# Nanobody variants against ribosomal protein bL25

The target is large ribosomal subunit protein bL25 from Clostridia.

Target sequence: MNSINEKLKEGFIMESIAFNISERNEKGKKVRRNGEIPCIVYGEDIHKSTSAKMSKRDVNELLTYPKSSMFSLNLNGKVENCVVKELQKDNFGKVIHIDFQNVRKDEKIKLKIPVTFLGEGMLESKQLLLETFLNEIELHGEVDKLPAEIECDASNLEYGNKICAKDLTLPEGIELGVDEDLVIAKVEGNVTVTEDEEEEK

Starting nanobody, numbered sequentially rather than by an antibody scheme: QVQLVESGGGLVQPGGSLRLSCAASGFTFHIAIFNWYRQVPGQGLEWVTSIDKYGDTQYADSVKGRFTVSRDNPKSTVSLQMNSLKPEDTGVYYCMAVIQRRFPELHWGQGTQVTVSS

The two are predicted to dock like this:
């Protein structure tokens, strides 16, 4: 949310999501003790990686962007175009480590993309409940084409209806990274009364 | 159009100082990251320093304590103050901007010659 508001304040165009990072020799625990966040930058060869670190301020800014965002990482003058492959958080939700994956513009990758369900208020007005099993789904496609989120409208579903991965509307060129029959949500009855409060029909 | 123009190079004696300037246009200056590089005769391109959008800096070990990079966002200018210059600092100095629109963009200036010689 903060990133969207900042983009609007800057004249409705966001032009840079680039960060300076530093190489490190120290282990992640020492990096965090010094007030920074350890990270790993994986190149095209997954067996080749660079241990790095970045400031908490930069990590906080990074967290304001969609999970499918690309970032330019400036490592002592060597610029890598990357996505966040993995974020590790502690029990309090603080980021403790970041995995970056170098990507080319036309490279296909797999990335977990949030699913947002719309119309839950409509279901509740019908005394129905949308039980969600997943709030993210793995998608496969070119980095440029991966969406920030998938919206799924549940407003017209009825008791017992299911939403499967195949029911999601995907952008052109984007494929499911999971079984198409995977159930991600189901419409159930809303249990809202006790026996003492139950009303006659 | 994105444009970077370096200036301020020249001939200086060992121990002297120079201030390079990089004038930028055609993009949103205050959110970009800038690098300085140098091309030393007989060697490849060498990274010298970086400055991020918050004004935080990084330096190559060979120039730490002698060089200072700064940015003037209202004037869209990055400067490199070079003190205690040595003959090995001789080379063509390039300013480079890193911006990320939909795609990463690296934009280079034409370079300015710095010669440290008696």
């Amino acid at each position: 949310m903060n990133s969207i508001n900042e983009k609007l304040k800057e004249g409705f165009i966001m032009e840079s999501i680039a960060f300076n990072i530093s190489e490190r020799n120290e282990k992640g625990k020492k990096v965090r003790r010094n007030g920074e966040i350890p990270c790993i930058v994986y190149g095209e060869d997954i067996h080749k990686s660079t241990s790095a670190k970045m400031s908490k301020r930069d990590v906080n800014e990074l967290l304001t962007y969609p999970k499918s965002s690309m970032f330019s990482l400036n490592l002592n003058g060597k610029v890598e175009n990357c996505v966040v492959k993995e974020l590790q958080k502690d029990n309090f939700g603080k980021v403790i480590h970041i995995d970056f994956q170098n990507v080319r513009k036309d490279e296909k990758i797999k990335l977990k993309i949030p699913v947002t369900f719309l119309g839950e208020g409509m279901l509740e007005s019908k005394q129905l409940l949308l039980e969600t099993f997943l709030n993210e789904i793995e998608l496969h496609g070119e980095v440029d084409k991966l969406p920030a989120e998938i919206e799924c409208d549940a407003s017209n579903l009825e008791y017992g209806n299911k939403i499967c991965a195949k029911d999601l509307t995907l952008p052109e060129g984007i494929e499911l990274g999971v079984d198409e029959d995977l159930v991600i949500a189901k419409v159930e009855g809303n249990v809202t009364v006790t026996e003492d409060e139950e009303e006659e029909k | 159009q994105v444009q970077l123009v370096e200036s301020g190079g020249g001939l200086v004696q060992p121990g002297g100082s120079l201030r390079l300037s990089c004038a930028a246009s055609g993009f949103t200056f205050h959110i970009a990251i800038f690098n300085w590089y140098r091309q030393v005769p007989g060697q490849g391109l060498e990274w010298v320093t970086s400055i991020d959008k918050y004004g935080d800096t990084q330096y190559a070990d060979s120039v730490k304590g002698r060089f200072t990079v700064s940015r003037d966002n209202p004037k869209s200018t990055v400067s490199l103050q070079m003190n205690s210059l040595k003959p090995e600092d001789t080379g063509v100095y390039y300013c480079m901007a890193v911006i990320q629109r939909r795609f990463p963009e690296l934009h280079w200036g034409q370079g300015t010659q710095v010669t440290v010689s008696s």

Every structure and binding effect described here is predicted by computation, not measured.

## 1. D52F/Y54M

In the binder's CDR2, D52 lies near the like-charged target D58, while Y54 contacts target R57 and hydrogen-bonds to E61. What happens when both become hydrophobic?

Prediction: The modelled interface deteriorates sharply, leaving no reliable pose. This charged helix probably prefers polar partners. The starting design remains the running best.

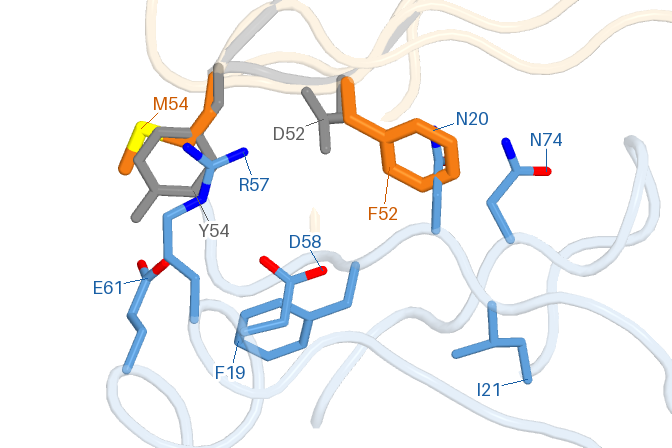
D52F/Y54M overlaid on the earlier pose near target R57, D58 and E61, with old side chains gray, new ones orange and target residues blue. Dashes in these pictures mark polar contacts in a single prediction; the discussion ignores those that don't recur across predictions.

## 2. Y54E

Can glutamate stand in for binder Y54 against target R57 and E61?

Prediction: The modelled interaction is about unchanged, so the running best stays. E54 still touches R57 but puts a negative charge near E61, while binder R102 gains a salt bridge to target D144. Gains and losses may cancel.

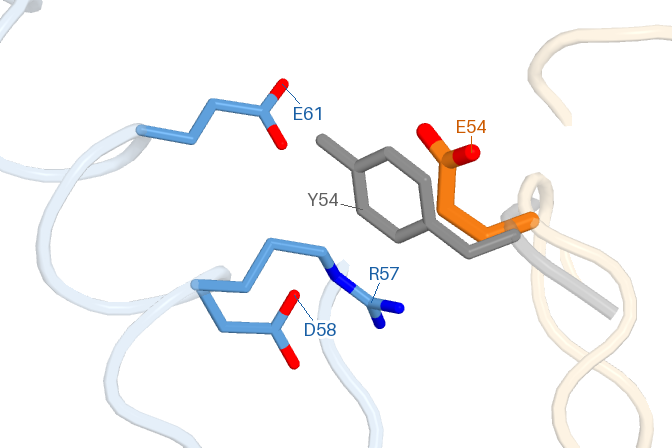
Y54E beside target R57, D58 and E61.

## 3. Q100A/R102K

In CDR3, Q100 contacts target S16 and I17, with hydrogen bonds to S72 and the S16 backbone. R102 only grazes target M70 and D144. What do shorter side chains do?

Prediction: This variant outperforms in silico and becomes the running best. The pose shifts: A100 touches I17, K102 rests against D144, and binder I31 leaves target E15. Less bulk may let the loop settle better, though neither replacement can be credited alone.

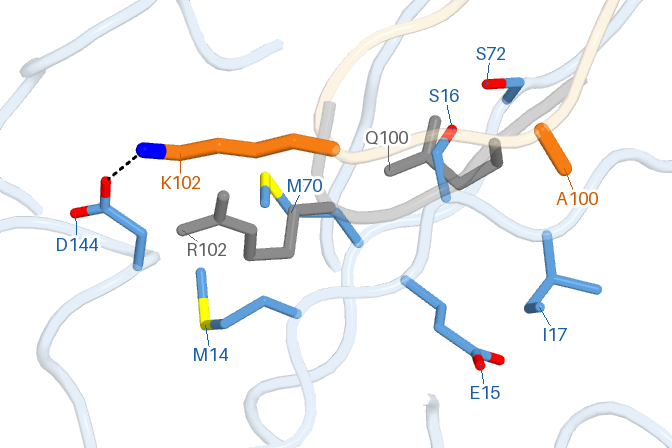
Q100A/R102K with target S16, I17, M70, S72 and D144.

## 4. S50D/L106I

S50 in CDR2 hydrogen-bonds to target N74, and L106 in CDR3 leans on target V79. How do aspartate and isoleucine fare?

Prediction: The pair is expected to be a much weaker binder, with no dependable pose, and is dropped. Burying a charge beside N74 could be costly, but isoleucine's different branching may also matter.

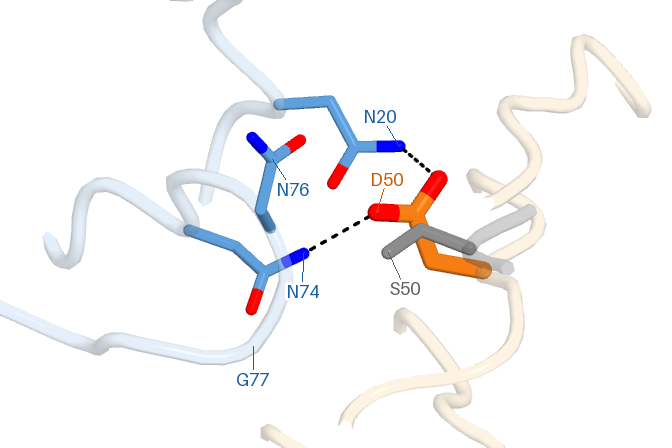
S50D near target N20, N74, N76 and G77.

## 5. V98Y/L106F

CDR3 residues V98 and L106 both contact target V79. What is the effect of aromatic rings here?

Prediction: The modelled interaction gets far weaker, and its geometry is uncertain. The rings may crowd a strand surface that aliphatic side chains already cover. Neither is kept.

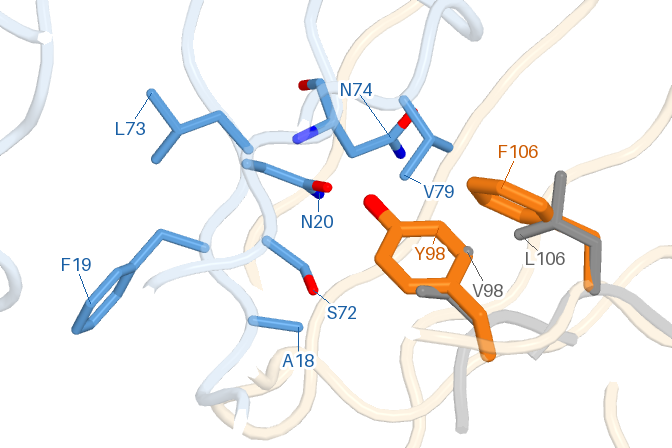
V98Y/L106F overlaid on the earlier pose near target S72, N74 and V79.

## 6. F103Y

F103 in CDR3 lies against target M70, N81, R104 and K105. What does adding a hydroxyl do?

Prediction: The modelled interface improves, giving a new running best. Y103 retains M70 and K105 and hydrogen-bonds to target D144. That bond, which phenylalanine cannot make, is the likely reason.

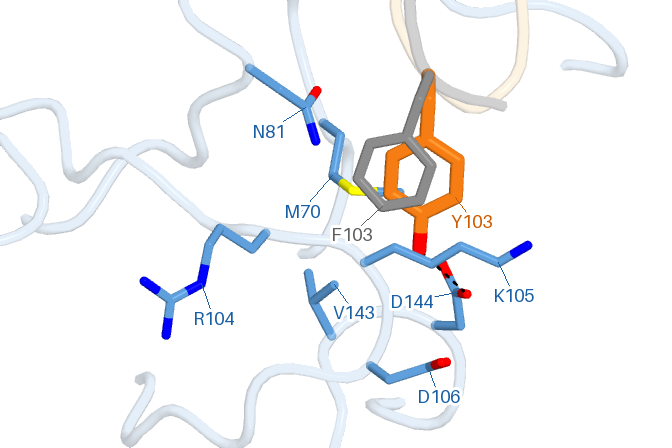
F103Y among target M70, N81, K105 and D144.

## 7. D56V/Y103R

D56 in CDR2 forms a salt bridge with target R57, while binder Y103 contacts target M70 and K105 and bonds to D144. What follows from removing one charge and adding another?

Prediction: These replacements are predicted to destabilize the complex greatly and are set aside. V56 only brushes target N20. R103 moves to target I13 and M14, bonding to the M14 backbone but lying near positive K105. Lost polar pairings and repulsion probably both contribute.

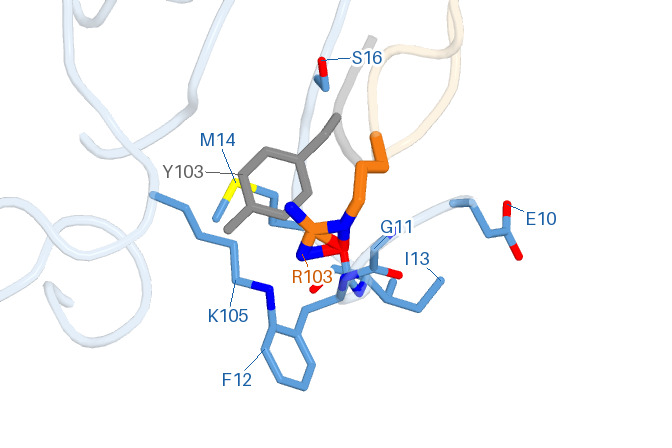
Y103R with the old binder overlaid on the new pose, near target I13, M14 and K105.

## 8. S50Y/R101L

Binder S50 hydrogen-bonds to target N74, and R101 in CDR3 forms a salt bridge with target E15. How does the complex respond to tyrosine and leucine?

Prediction: It underperforms badly in silico, without a trustworthy pose, so the running best stands. Leucine cannot make the salt bridge, and tyrosine may be too large beside N74.

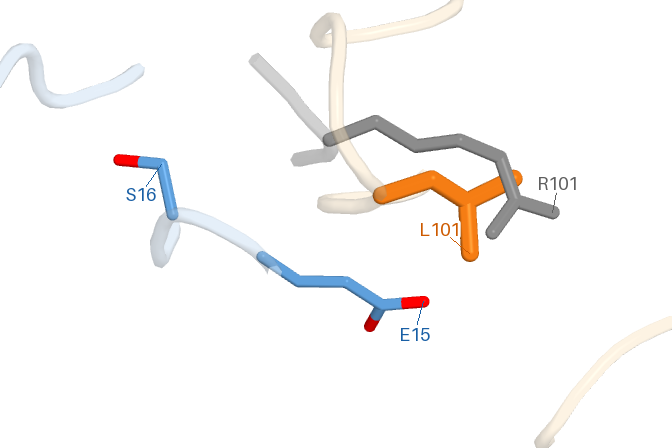
R101L overlaid on the earlier pose beside target E15 and S16.

## 9. K53N/Y54D

K53 in CDR2 touches target I17 and forms a salt bridge with E61. Binder Y54 meets target R57 and E61. What do short polar side chains do here?

Prediction: The modelled interaction gets much weaker, no clear pose emerges, and the pair is discarded. Glutamate is tolerated at 54, so losing K53's charge is a plausible cause, although the shorter aspartate may contribute.

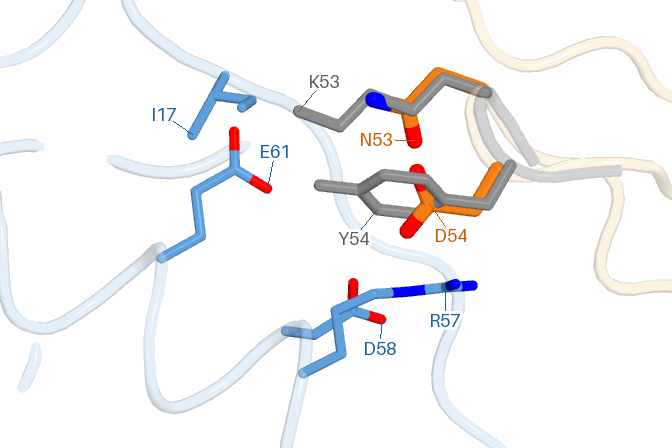
K53N/Y54D overlaid on the earlier pose near target I17, R57, D58 and E61.

## 10. V98Y/A100H

Binder V98 contacts target V79. Binder A100 now touches target I17 and A18 and shares a backbone hydrogen bond with S16. How do rings at both positions fare?

Prediction: A far weaker binder is expected, with no settled placement, and the running best is unchanged. Crowding is plausible, but V98Y appears only in pairs, so its share is unknown.

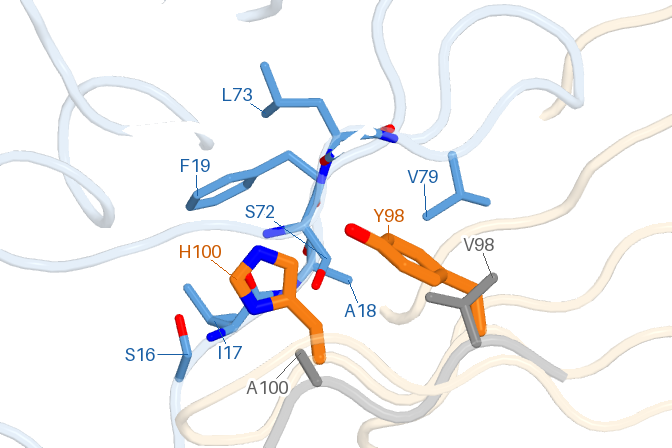
V98Y/A100H overlaid on the earlier pose near target S16, I17, A18 and V79.

## 11. K53R/P104N

Binder K53 meets target I17 and E61, while P104 in CDR3 rests on target S72, V79 and N81. What do arginine and asparagine change?

Prediction: The pair is predicted to stabilize the complex and becomes the running best. R53 preserves lysine's contacts. N104 touches V79 and hydrogen-bonds to N81 through both backbone and side chain, which proline cannot match. Binder D52 also gains a salt bridge to target R57. The added bonds probably help, though the replacements are not tested separately.

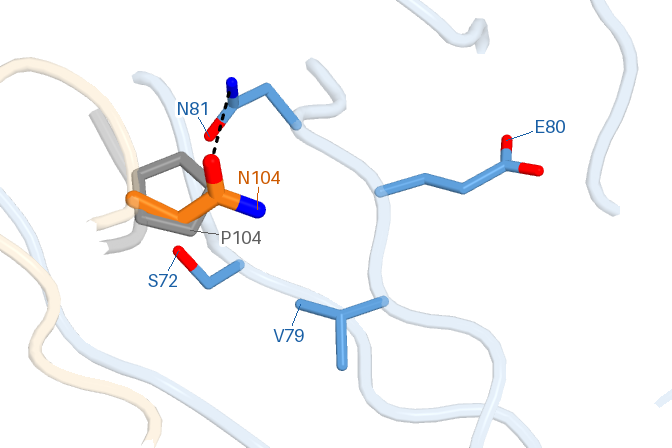
P104N beside target S72, V79 and N81.

## 12. D52L

Binder D52 touches target N20 and pairs with R57, yet remains near negative D58. What does an uncharged leucine do?

Prediction: The modelled interface deteriorates severely and has no reliable pose, so D52 stays. Together with D52F/Y54M, this suggests that a small acidic group here is worth more than relief from repulsion by D58.

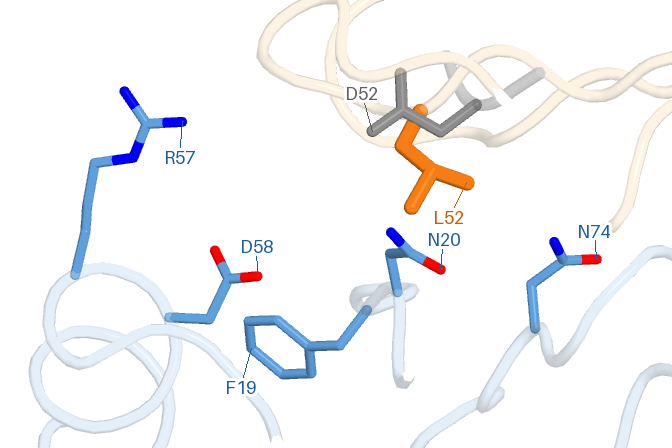
D52L near target N20, R57 and D58.

## 13. R53D/Y103N

Binder R53 touches target I17 and pairs with E61. Binder Y103 contacts target M70, N81 and K105 and bonds to D144. What comes of reversing the charge and removing the ring?

Prediction: The variant underperforms heavily in silico, lacks a credible pose and is not kept. Aspartate would likely repel E61, and asparagine offers less reach and surface than tyrosine.

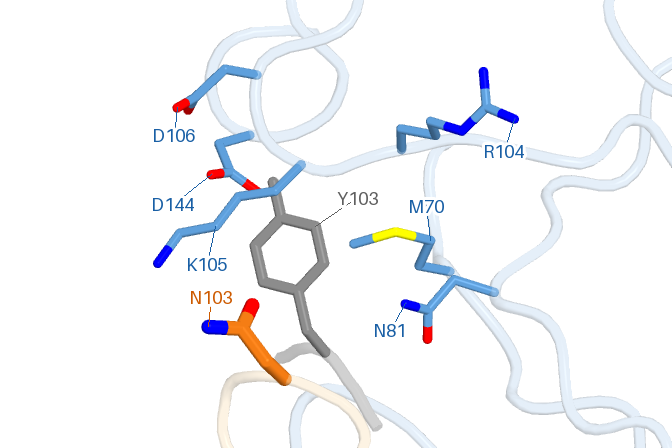
Y103N overlaid on the earlier pose near target M70, N81, K105 and D144.

## 14. A100K/Y103L

Binder A100 sits against target S16, I17 and A18, while Y103 spans target M70, N81, K105 and D144. How do lysine and leucine compare?

Prediction: The modelled interaction gets far weaker, with the pose unresolved, and neither replacement is adopted. Leucine cannot hydrogen-bond to D144, and lysine may fit poorly in alanine's place.

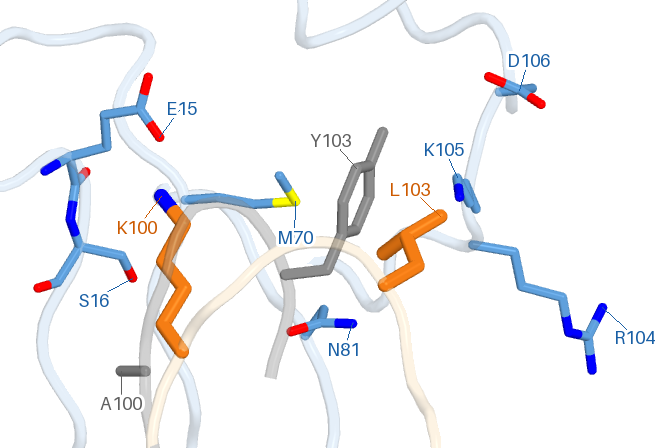
A100K/Y103L overlaid on the earlier pose near target S16, M70, N81 and K105.

## 15. A100V

What happens when binder A100, against target S16, I17 and A18, alone becomes valine?

Prediction: A much weaker binder is expected, so alanine stays. V100 keeps those contacts and adds target S72, but the binder loses D52's salt bridge to target R57 and a hydrogen bond from N104 to target N81. The longer glutamine fits in the starting design, so branching near the backbone may matter more than size alone.

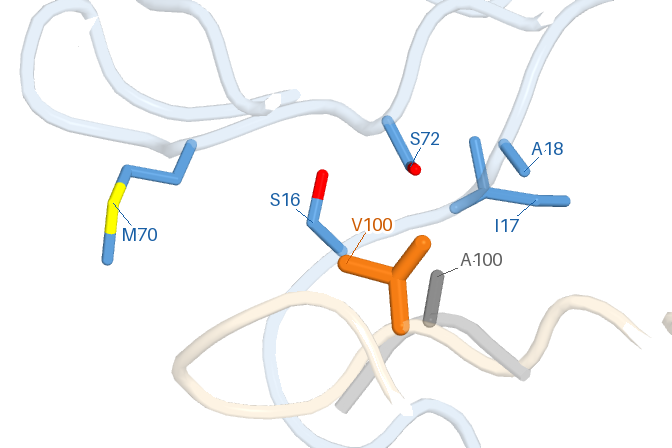
A100V beside target S16, I17, A18 and S72.

## 16. Y54R

Binder Y54 contacts target R57 and hydrogen-bonds to E61. What does a positive charge do here?

Prediction: The variant performs about equally in silico, and tyrosine is retained. R54 forms salt bridges with target D58 and E61 but sits near positive R57, which loses its bridges to binder D52 and D56. The trade appears roughly even.

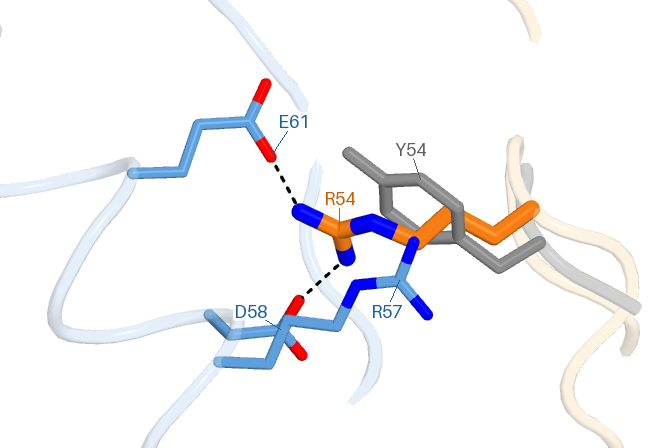
Y54R beside target R57, D58 and E61.

## What the predictions favor

The best design overall comes from variant 11 and carries K53R/Q100A/R102K/F103Y/P104N. It has a confidently modelled interface and is expected to be a much stronger binder than the starting nanobody.

Final sequence: QVQLVESGGGLVQPGGSLRLSCAASGFTFHIAIFNWYRQVPGQGLEWVTSIDRYGDTQYADSVKGRFTVSRDNPKSTVSLQMNSLKPEDTGVYYCMAVIARKYNELHWGQGTQVTVSS

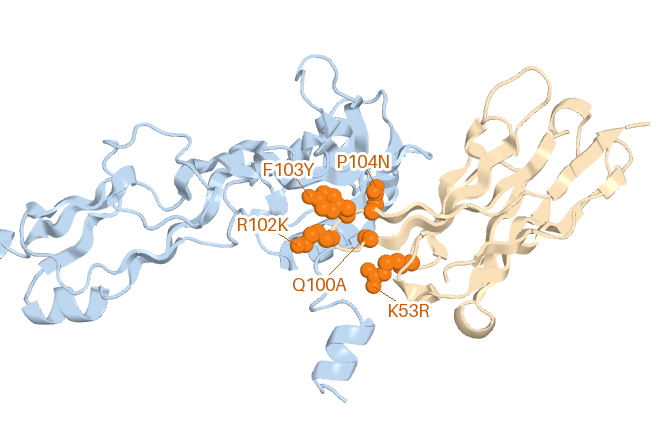
The final complex, target pale blue and binder pale orange, with side chains that differ from the start as orange spheres.

Against the target's charged helix, the predictions favor acidic binder residues at 52 and 56 for R57, and a positive residue at 53 for E61. Position 54 is more permissive, accepting tyrosine, glutamate or arginine.

Along the target's strands, they favor small S50 bonding to N74, aliphatic V98 and L106 on V79, and alanine at 100 beside I17 and A18. Binder Y103 and N104 supply hydrogen bonds to target D144 and N81, with K102 also against D144. Binder I33, N35, Y37, W47 and Q58 contact the target too, but are never varied.

The clearest replacements to avoid are leucine at 52 and valine at 100, each unfavorable alone. Paired replacements also argue, less directly, against rings at 50, 98, 100 and 106, removing the charge at 53, 56 or 101, and giving up the aromatic ring at 103.